Tuning a nanobody against a DUF1330 protein

The target is a DUF1330 domain-containing protein from the Terrabacteria group: MALAIVTWDLPPQEKMEAYNEQARTEWIPAVVRQPGVKEFRGLRNAFHASPHVMSITEYDSLASALKFIETEDFARVMEGLRAAGCTNITVQLWDVSPVIPEPIRPGG

The starting binder is a nanobody, numbered sequentially along its chain: QVQLQESGGGLVQAGGSLRLSCTTSGLTSNTPEISWFRQAPGEEREFVGAISLKSGSTDYADSVKGRFTISRDNAKNTFYLQMNSLKTEDTAVYYCAALYLSTTPSEPSYFYWGQGTQVTVSS

Predicted structure:
Amino acid sequence: MALAIVTWDLPPQEKMEAYNEQARTEWIPAVVRQPGVKEFRGLRNAFHASPHVMSITEYDSLASALKFIETEDFARVMEGLRAAGCTNITVQLWDVSPVIPEPIRPGG
Amino acid sequence: QVQLQESGGGLVQAGGSLRLSCTTSGLTSNTPEISWFRQAPGEEREFVGAISLKSGSTDYADSVKGRFTISRDNAKNTFYLQMNSLKTEDTAVYYCAALYLSTTPSEPSYFYWGQGTQVTVSS
């Protein structure tokens, strides 16, 4: 299991409709169809501060995550964010902690 | 609900061509994309190509780019995967899928899958 975390700031209000449409019809489909993707979720900063958005993609392995970020699909999504007016775009890859190799679930 | 049924699989010699069909029903504005995947024995399911239902734009995995083409027959809600210059490594079960993106917070998003059709490429 590995996580790719992408954060960015939203475009200006006048570009939000086009941004939402591109995310739904182009960007989200490009991510979720890739091999090794187990789950995808989007988050908004509860304090309405930068970064405004966080996306989290769970991969079956770090190798799968590295393979995807090297694809033309990933480059197209990143350029799509910039072209839509998003700023402060960051990409991070996170591997499993050796101290906590599996999630801890208090209820079972 | 969204339903997909693949057809047109079979045995073909390397270098040959084959056209797969995906008959669909129940597509809505919540299904932005139809895609093709394939799975060889002992391997993970892999993306082959996709077509946007809004724009008609297509996208392909590098391994099939230039050899495979996706098209749509709007009159019949049928999508095609034209496979040319087939190689033995193209041998797999081929699936069509529709991505459902829910607009309702309590409803999940997921892929609808067809049953699959076998393609076997002999040398």
């Amino acid at each position: 299991m590995a996580l790719a975390i992408v954060t960015w700031d939203l475009p200006p209000q006048e570009k939000m409709e086009a941004y939402n449409e591109q995310a739904r019809t182009e960007w989200i489909p490009a991510v979720v169809r890739q091999p090794g993707v187990k789950e995808f979720r989007g988050l908004r900063n509860a304090f309405h501060a930068s970064p405004h958005v966080m996306s989290i993609t769970e991969y079956d392995s770090l190798a799968s995550a590295l393979k995807f970020i090297e694809t033309e699909d990933f480059a197209r999504v990143m350029e799509g964010l910039r072209a839509a007016g998003c700023t402060n775009i960051t990409v991070q890859l996170w591997d499993v902690s050796p101290v906590i190799p599996e999630p801890i679930r208090p209820g079972g | 609900q969204v339903q997909l049924q693949e057809s047109g699989g079979g045995l073909v010699q390397a270098g040959g061509s084959l056209r797969l069909s995906c008959t669909t029903s129940g597509l809505t504005s919540n299904t932005p994309e139809i895609s093709w995947f394939r799975q060889a024995p002992g391997e993970e399911r892999e993306f082959v190509g996709a077509i946007s239902l809004k724009s008609g734009s297509t996208d392909y995995a590098d391994s099939v780019k230039g050899r495979f083409t996706i098209s749509r027959d709007n009159a019949k809600n049928t999508f095609y995967l034209q496979m040319n210059s087939l190689k033995t490594e193209d041998t797999a079960v081929y699936y069509c899928a529709a991505l459902y993106l829910s607009t309702t917070p309590s409803e999940p998003s997921y892929f609808y899958w067809g049953q699959g059709t076998q393609v076997t490429v002999s040398s």

All structures and effects on binding here are computed predictions, not measurements.

The first mutant has asparagine in place of the binder's Asp59, in CDR2, and predicted affinity turns out about the same. The aspartate forms salt bridges with the target's Arg33 and Arg76 but sits near its like-charged Asp73. Asparagine makes only a hydrogen bond to Arg76, while the binder's Glu33 gains packing against Arg33. Lost attraction and relieved repulsion may roughly cancel. Asp59 stays.

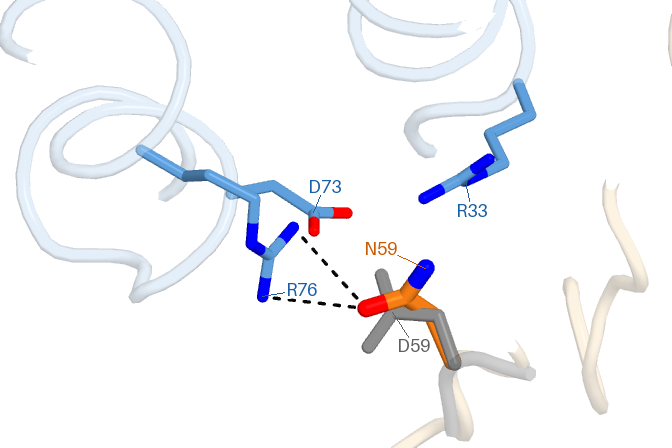
Asparagine in place of Asp59 near the target's Arg33, Asp73 and Arg76, with the old side chain gray, the new one orange and target residues blue. Only one of the repeated predictions is pictured each time, with dashes for its possible hydrogen bonds; the text goes by what most predictions agree on, which may be fewer bonds.

With glutamine in place of Tyr110, in CDR3, the binding outlook is likely positive. Neither side chain touches the target consistently, so the contacts do not explain the gain. This mutant becomes the running best.

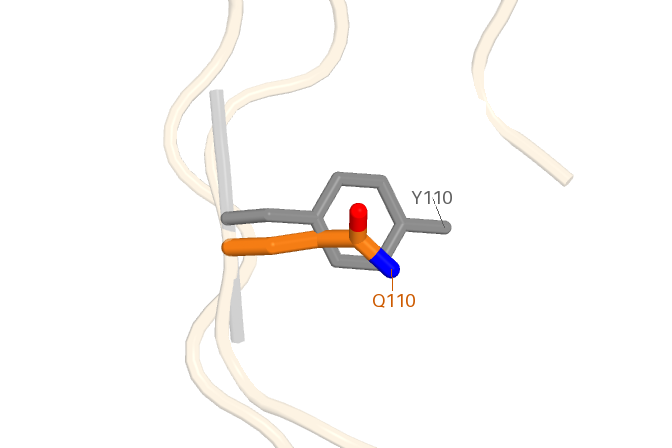
Glutamine in place of Tyr110, with no target residue near enough to draw.

Against the running best, isoleucine in place of Lys54, in CDR2, likely loses on binding. The lysine lies against the target's Glu21 and pairs with its charge. Isoleucine rests on the target's Thr25 instead, and the binder's Asn30 loses its hydrogen bond to the target's Arg24. The new packing apparently does not make up for these changes, and Lys54 is kept.

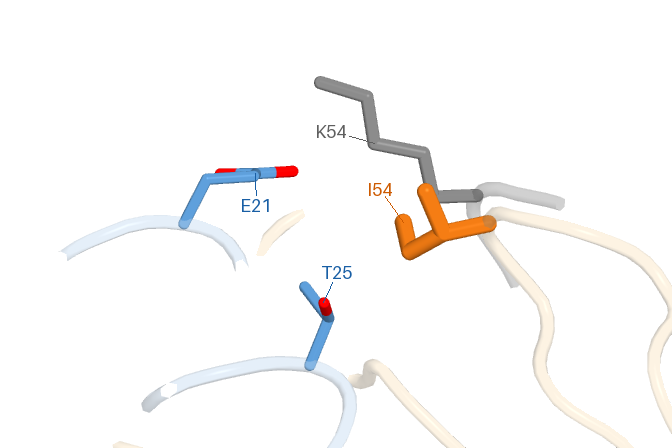
Isoleucine in place of Lys54, with the target's Glu21 and Thr25.

The mutant with isoleucine in place of Leu101, in CDR3, is predicted to bind on par with the running best. Both isomers pack against the target's Arg24 and Ile28 and make a backbone hydrogen bond to Arg24. This patch seems to accept either branching pattern, and leucine remains.

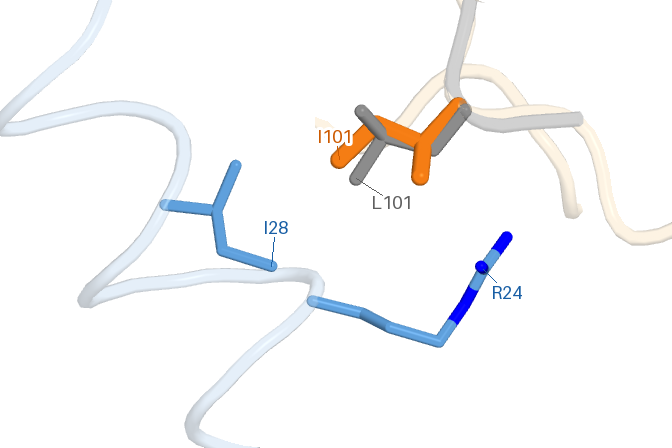
Isoleucine in place of Leu101, with the target's Arg24 and Ile28.

Alanine in place of the binder's neighbouring Ser102 is expected to leave affinity essentially intact. Both residues only graze the target's Arg24, so the hydroxyl probably contributes little. The substitution is not kept.

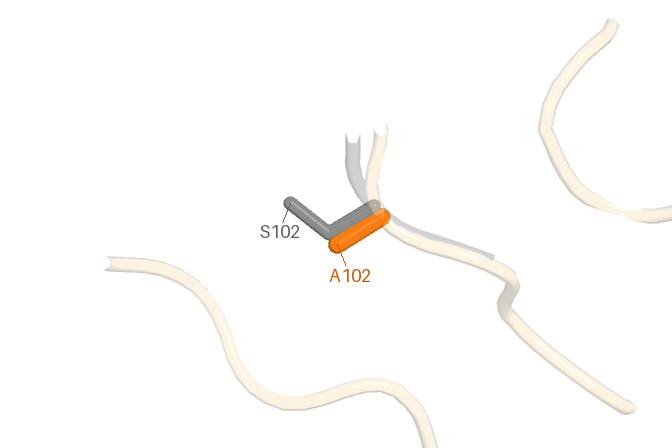
Alanine in place of Ser102, with no target residue close enough to show.

Carrying glutamate in place of the same Ser102, the modelled complex appears less stable than the running best. An acid might be expected to pair with the target's Arg24, but it makes only the same glancing contact. The contacts leave the loss unexplained, though a longer, charged side chain may suit this loop less than a small one. Serine stays.

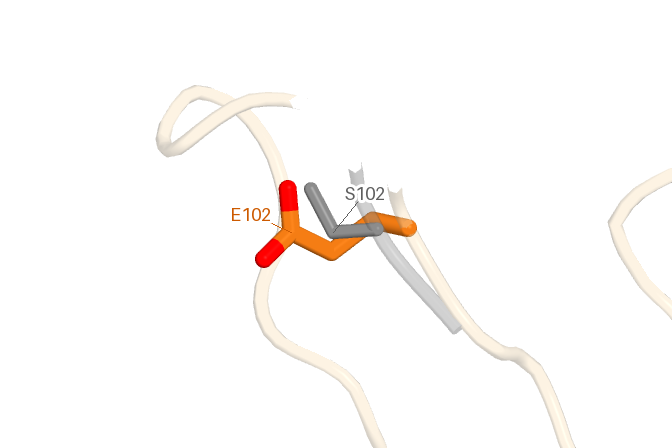
Glutamate in place of Ser102, with no target residue in drawing range.

The next mutant puts tyrosine in place of Pro32 and phenylalanine in place of Glu33, both in CDR1, and tyrosine in place of Lys54. Predicted affinity turns out far lower, and the nanobody can no longer be placed reliably. In the running best, Pro32 lies against the target's Arg24, Thr25 and Pro29, while Glu33 and Lys54 form salt bridges with its Arg33 and Glu21. Three aromatic rings may crowd this helix while removing charge pairs, but no single substitution can be blamed. All are dropped.

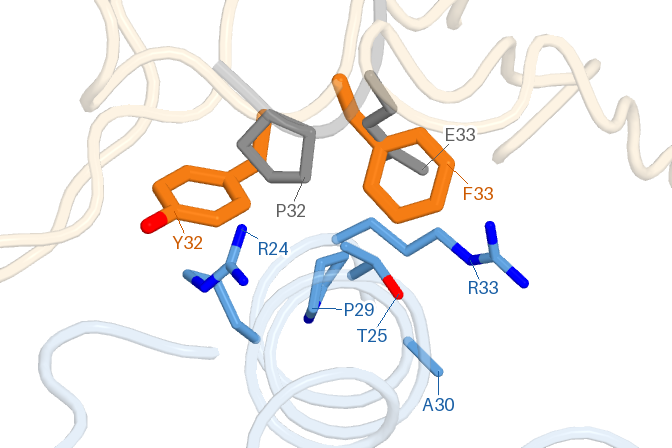
Tyrosine in place of Pro32 and phenylalanine in place of Glu33, with the target's Arg24, Thr25, Pro29, Ala30 and Arg33.

With glutamine in place of Glu33, methionine in place of Asp59 and leucine in place of CDR3's Phe111, the binding outlook is likely very negative. No dependable binding mode emerges. All three original residues engage the target's Arg33, the acids through salt bridges and the phenylalanine through packing that extends to the target's Val32. Weakening all these contacts at once is a plausible cause, and the running best stands.

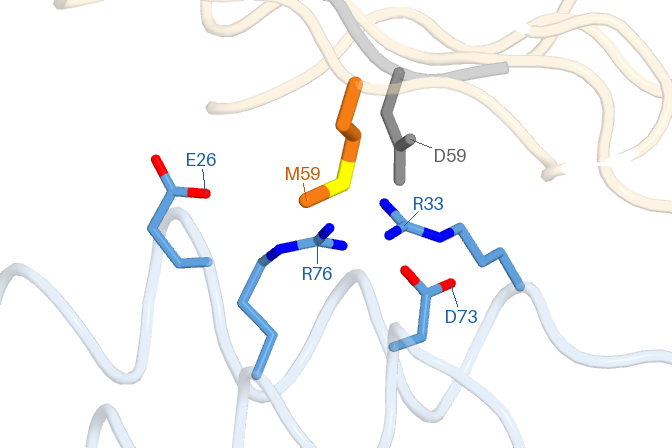
Methionine in place of Asp59, with the target's Glu26, Arg33, Asp73 and Arg76.

Against the running best, a mutant with aspartate in place of Glu33, aspartate in place of CDR2's Ser55 and lysine in place of CDR3's Pro108 likely wins on binding. The shorter acid at 33 gives up the salt bridge to the target's Arg33 and now only brushes its Pro29. The binder's Asn30 also loses its hydrogen bond to Arg24, and positions 55 and 108 make no lasting contact before or after. The contacts offer no reason for the gain, and the credit cannot be divided, but both lost interactions seem dispensable here. All three substitutions enter the running best.

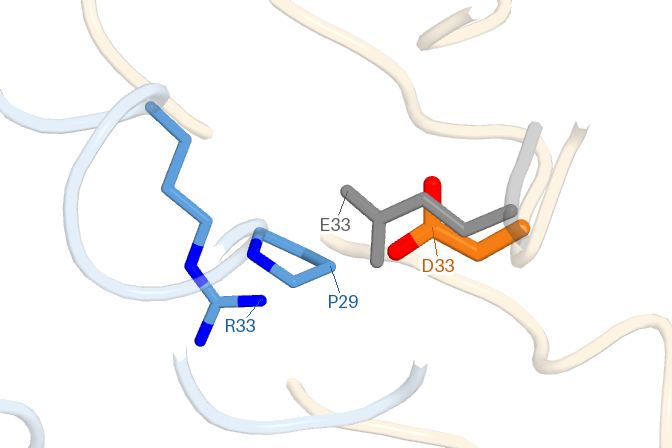
Aspartate in place of Glu33, with the target's Pro29 and Arg33.

The mutant with phenylalanine in place of Leu99, in CDR3, is expected to bind far more weakly than the running best. Leucine sits against the target's Pro29 and Val32, whereas the mutant has no trustworthy bound structure. Since this is a lone substitution, it suggests a snug hydrophobic site that cannot take a broad, rigid ring. Leucine is retained.

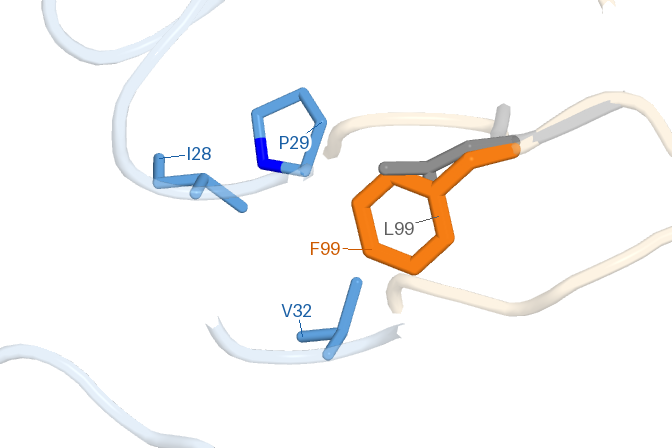
Phenylalanine in place of Leu99, laid onto the earlier design's pose, with the target's Ile28, Pro29 and Val32.

Threonine in place of the binder's Lys54 is expected to leave affinity about where it is. The salt bridge with the target's Glu21 disappears, and threonine makes only slight contact with Glu21 and Thr25. That charge pair therefore looks optional, at least in this background. The earlier loss with isoleucine may owe more to its larger, nonpolar side chain than to the missing charge. Lysine stays.

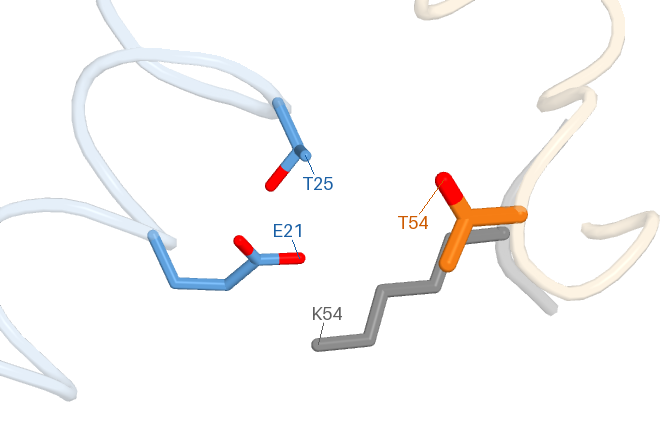
Threonine in place of Lys54, with the target's Glu21 and Thr25.

Carrying tryptophan in place of Leu99, lysine in place of Thr103 and tyrosine in place of Phe111, all in CDR3, the modelled complex appears far less stable, with no well-defined arrangement. Leu99 and Phe111 share the target's Val32, while Thr103 only skims its Arg24. Tryptophan is a natural suspect given the result with phenylalanine at 99, but the added hydroxyl at 111 or a positive charge near Arg24 could also matter. None is kept.

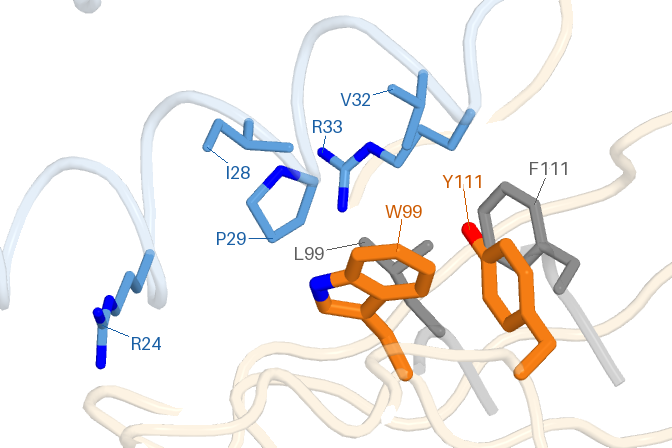
Tryptophan in place of Leu99 and tyrosine in place of Phe111, with the target's Arg24, Ile28, Pro29, Val32 and Arg33.

Following leucine in place of Asp59, glutamate in place of Leu101 and tyrosine in place of Phe111, predicted affinity turns out far lower. Where the nanobody sits becomes uncertain. The mutant removes the acid that pairs with the target's Arg33 and Arg76, and makes the residues facing its hydrophobic Ile28 and Val32 more polar. Any of these could contribute, and the set is discarded.

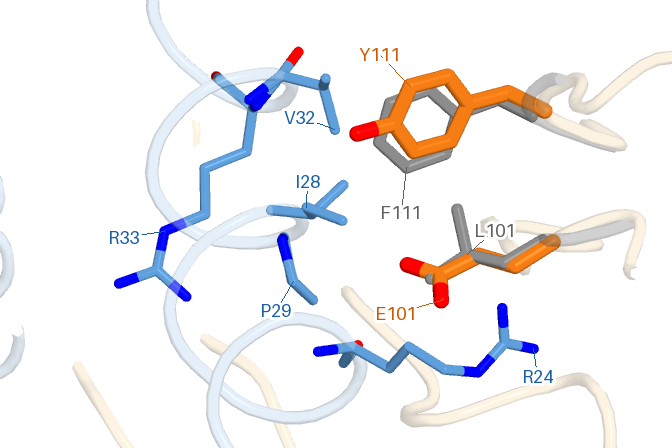
Tyrosine in place of Phe111 and glutamate in place of Leu101, laid onto the earlier design's pose, with the target's Arg24, Ile28, Pro29, Val32 and Arg33.

With leucine in place of CDR1's Asn30, tyrosine in place of Asp59 and alanine in place of Leu101, the binding outlook is likely very negative. No convincing complex is predicted. Asn30 has little contact with the target's Arg24 by now, so suspicion falls on the other two: tyrosine cannot make the aspartate's salt bridges, and alanine is probably too short to cover the target's Ile28. Their effects cannot be separated, and the running best is unchanged.

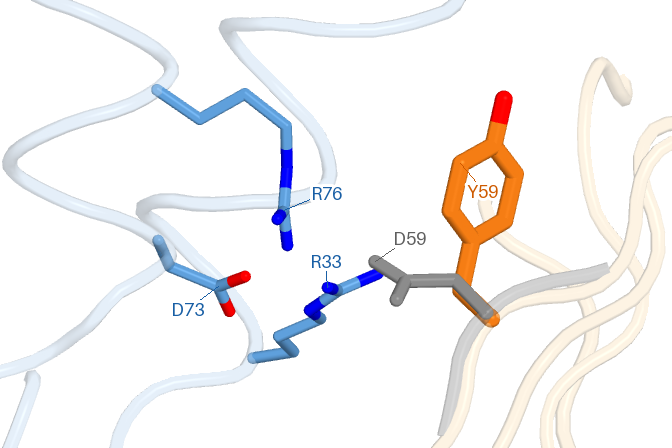
Tyrosine in place of Asp59, laid onto the earlier design's pose, with the target's Arg33, Asp73 and Arg76.

Against the running best, isoleucine in place of the binder's Pro32 likely wins on binding. Proline rests on the target's Thr25 and Pro29, whereas isoleucine leans on Arg24. A branched hydrocarbon may suit the aliphatic stem of that arginine, and removing proline may also let CDR1 settle differently. Ile32 is carried forward.

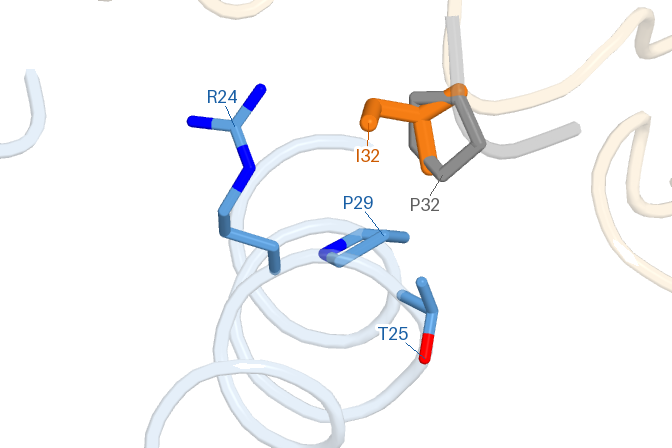
Isoleucine in place of Pro32, with the target's Arg24, Thr25 and Pro29.

The mutant with methionine in place of Leu99 is predicted to bind more weakly than the running best. Methionine keeps the contacts with the target's Pro29 and Val32 and reaches Ile28 too, but the binder's framework Glu44 loses a hydrogen bond to the backbone of the target's Gly36. The longer chain may shift how the nanobody sits, which fits the idea that this site favors leucine's compact shape. Leu99 stays.

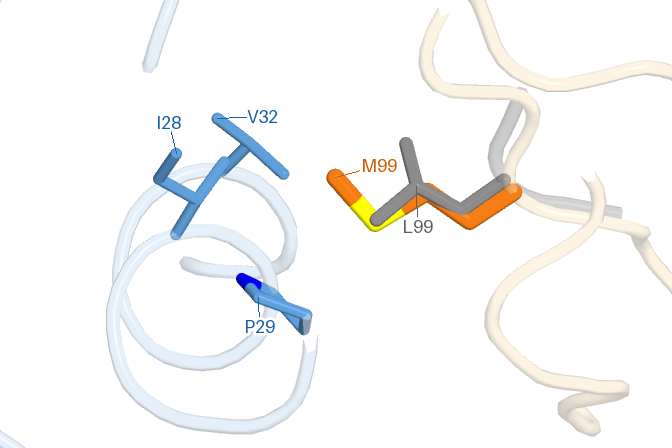
Methionine in place of Leu99, with the target's Ile28, Pro29 and Val32.

The best design overall carries Ile32, Asp33, Asp55, Lys108 and Gln110. It has a confidently modelled interface and is predicted to bind far better than the start: QVQLQESGGGLVQAGGSLRLSCTTSGLTSNTIDISWFRQAPGEEREFVGAISLKDGSTDYADSVKGRFTISRDNAKNTFYLQMNSLKTEDTAVYYCAALYLSTTPSEKSQFYWGQGTQVTVSS

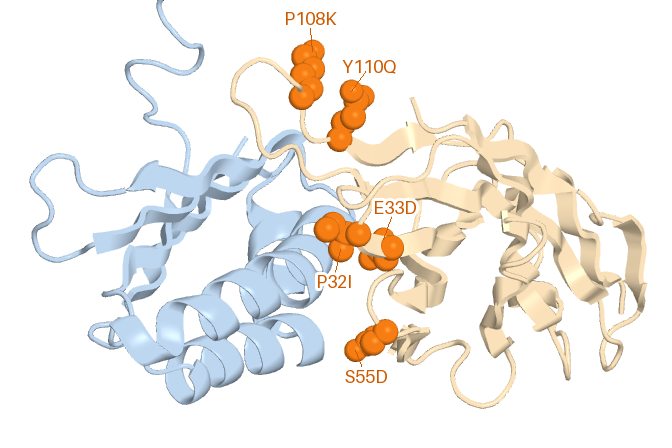
The whole final complex, with the target pale blue, the binder pale orange and side chains that differ from the start as orange spheres.

The predictions favor a binder that covers the target's helical face from Arg24 to Arg33 with well-fitted hydrophobic side chains. On the binder, that means leucine at 99 against Pro29 and Val32, leucine or isoleucine at 101 against Arg24 and Ile28, and isoleucine at 32 against Arg24. The binder's Phe111 and framework Phe37 and Phe47 pack against the target's Arg33, and Glu44 meets its Pro35 and Gly36, though none of these four is varied alone.

Individual charge pairs appear more negotiable. Binder position 59, facing the target's Arg33, Asp73 and Arg76, accepts aspartate or asparagine, position 54 accepts lysine or threonine, and position 102 takes serine or alanine. Positions away from the interface, such as 110, can also improve predicted binding. The predictions argue against phenylalanine or methionine at 99, isoleucine at 54, glutamate at 102, and replacing several contact residues at once.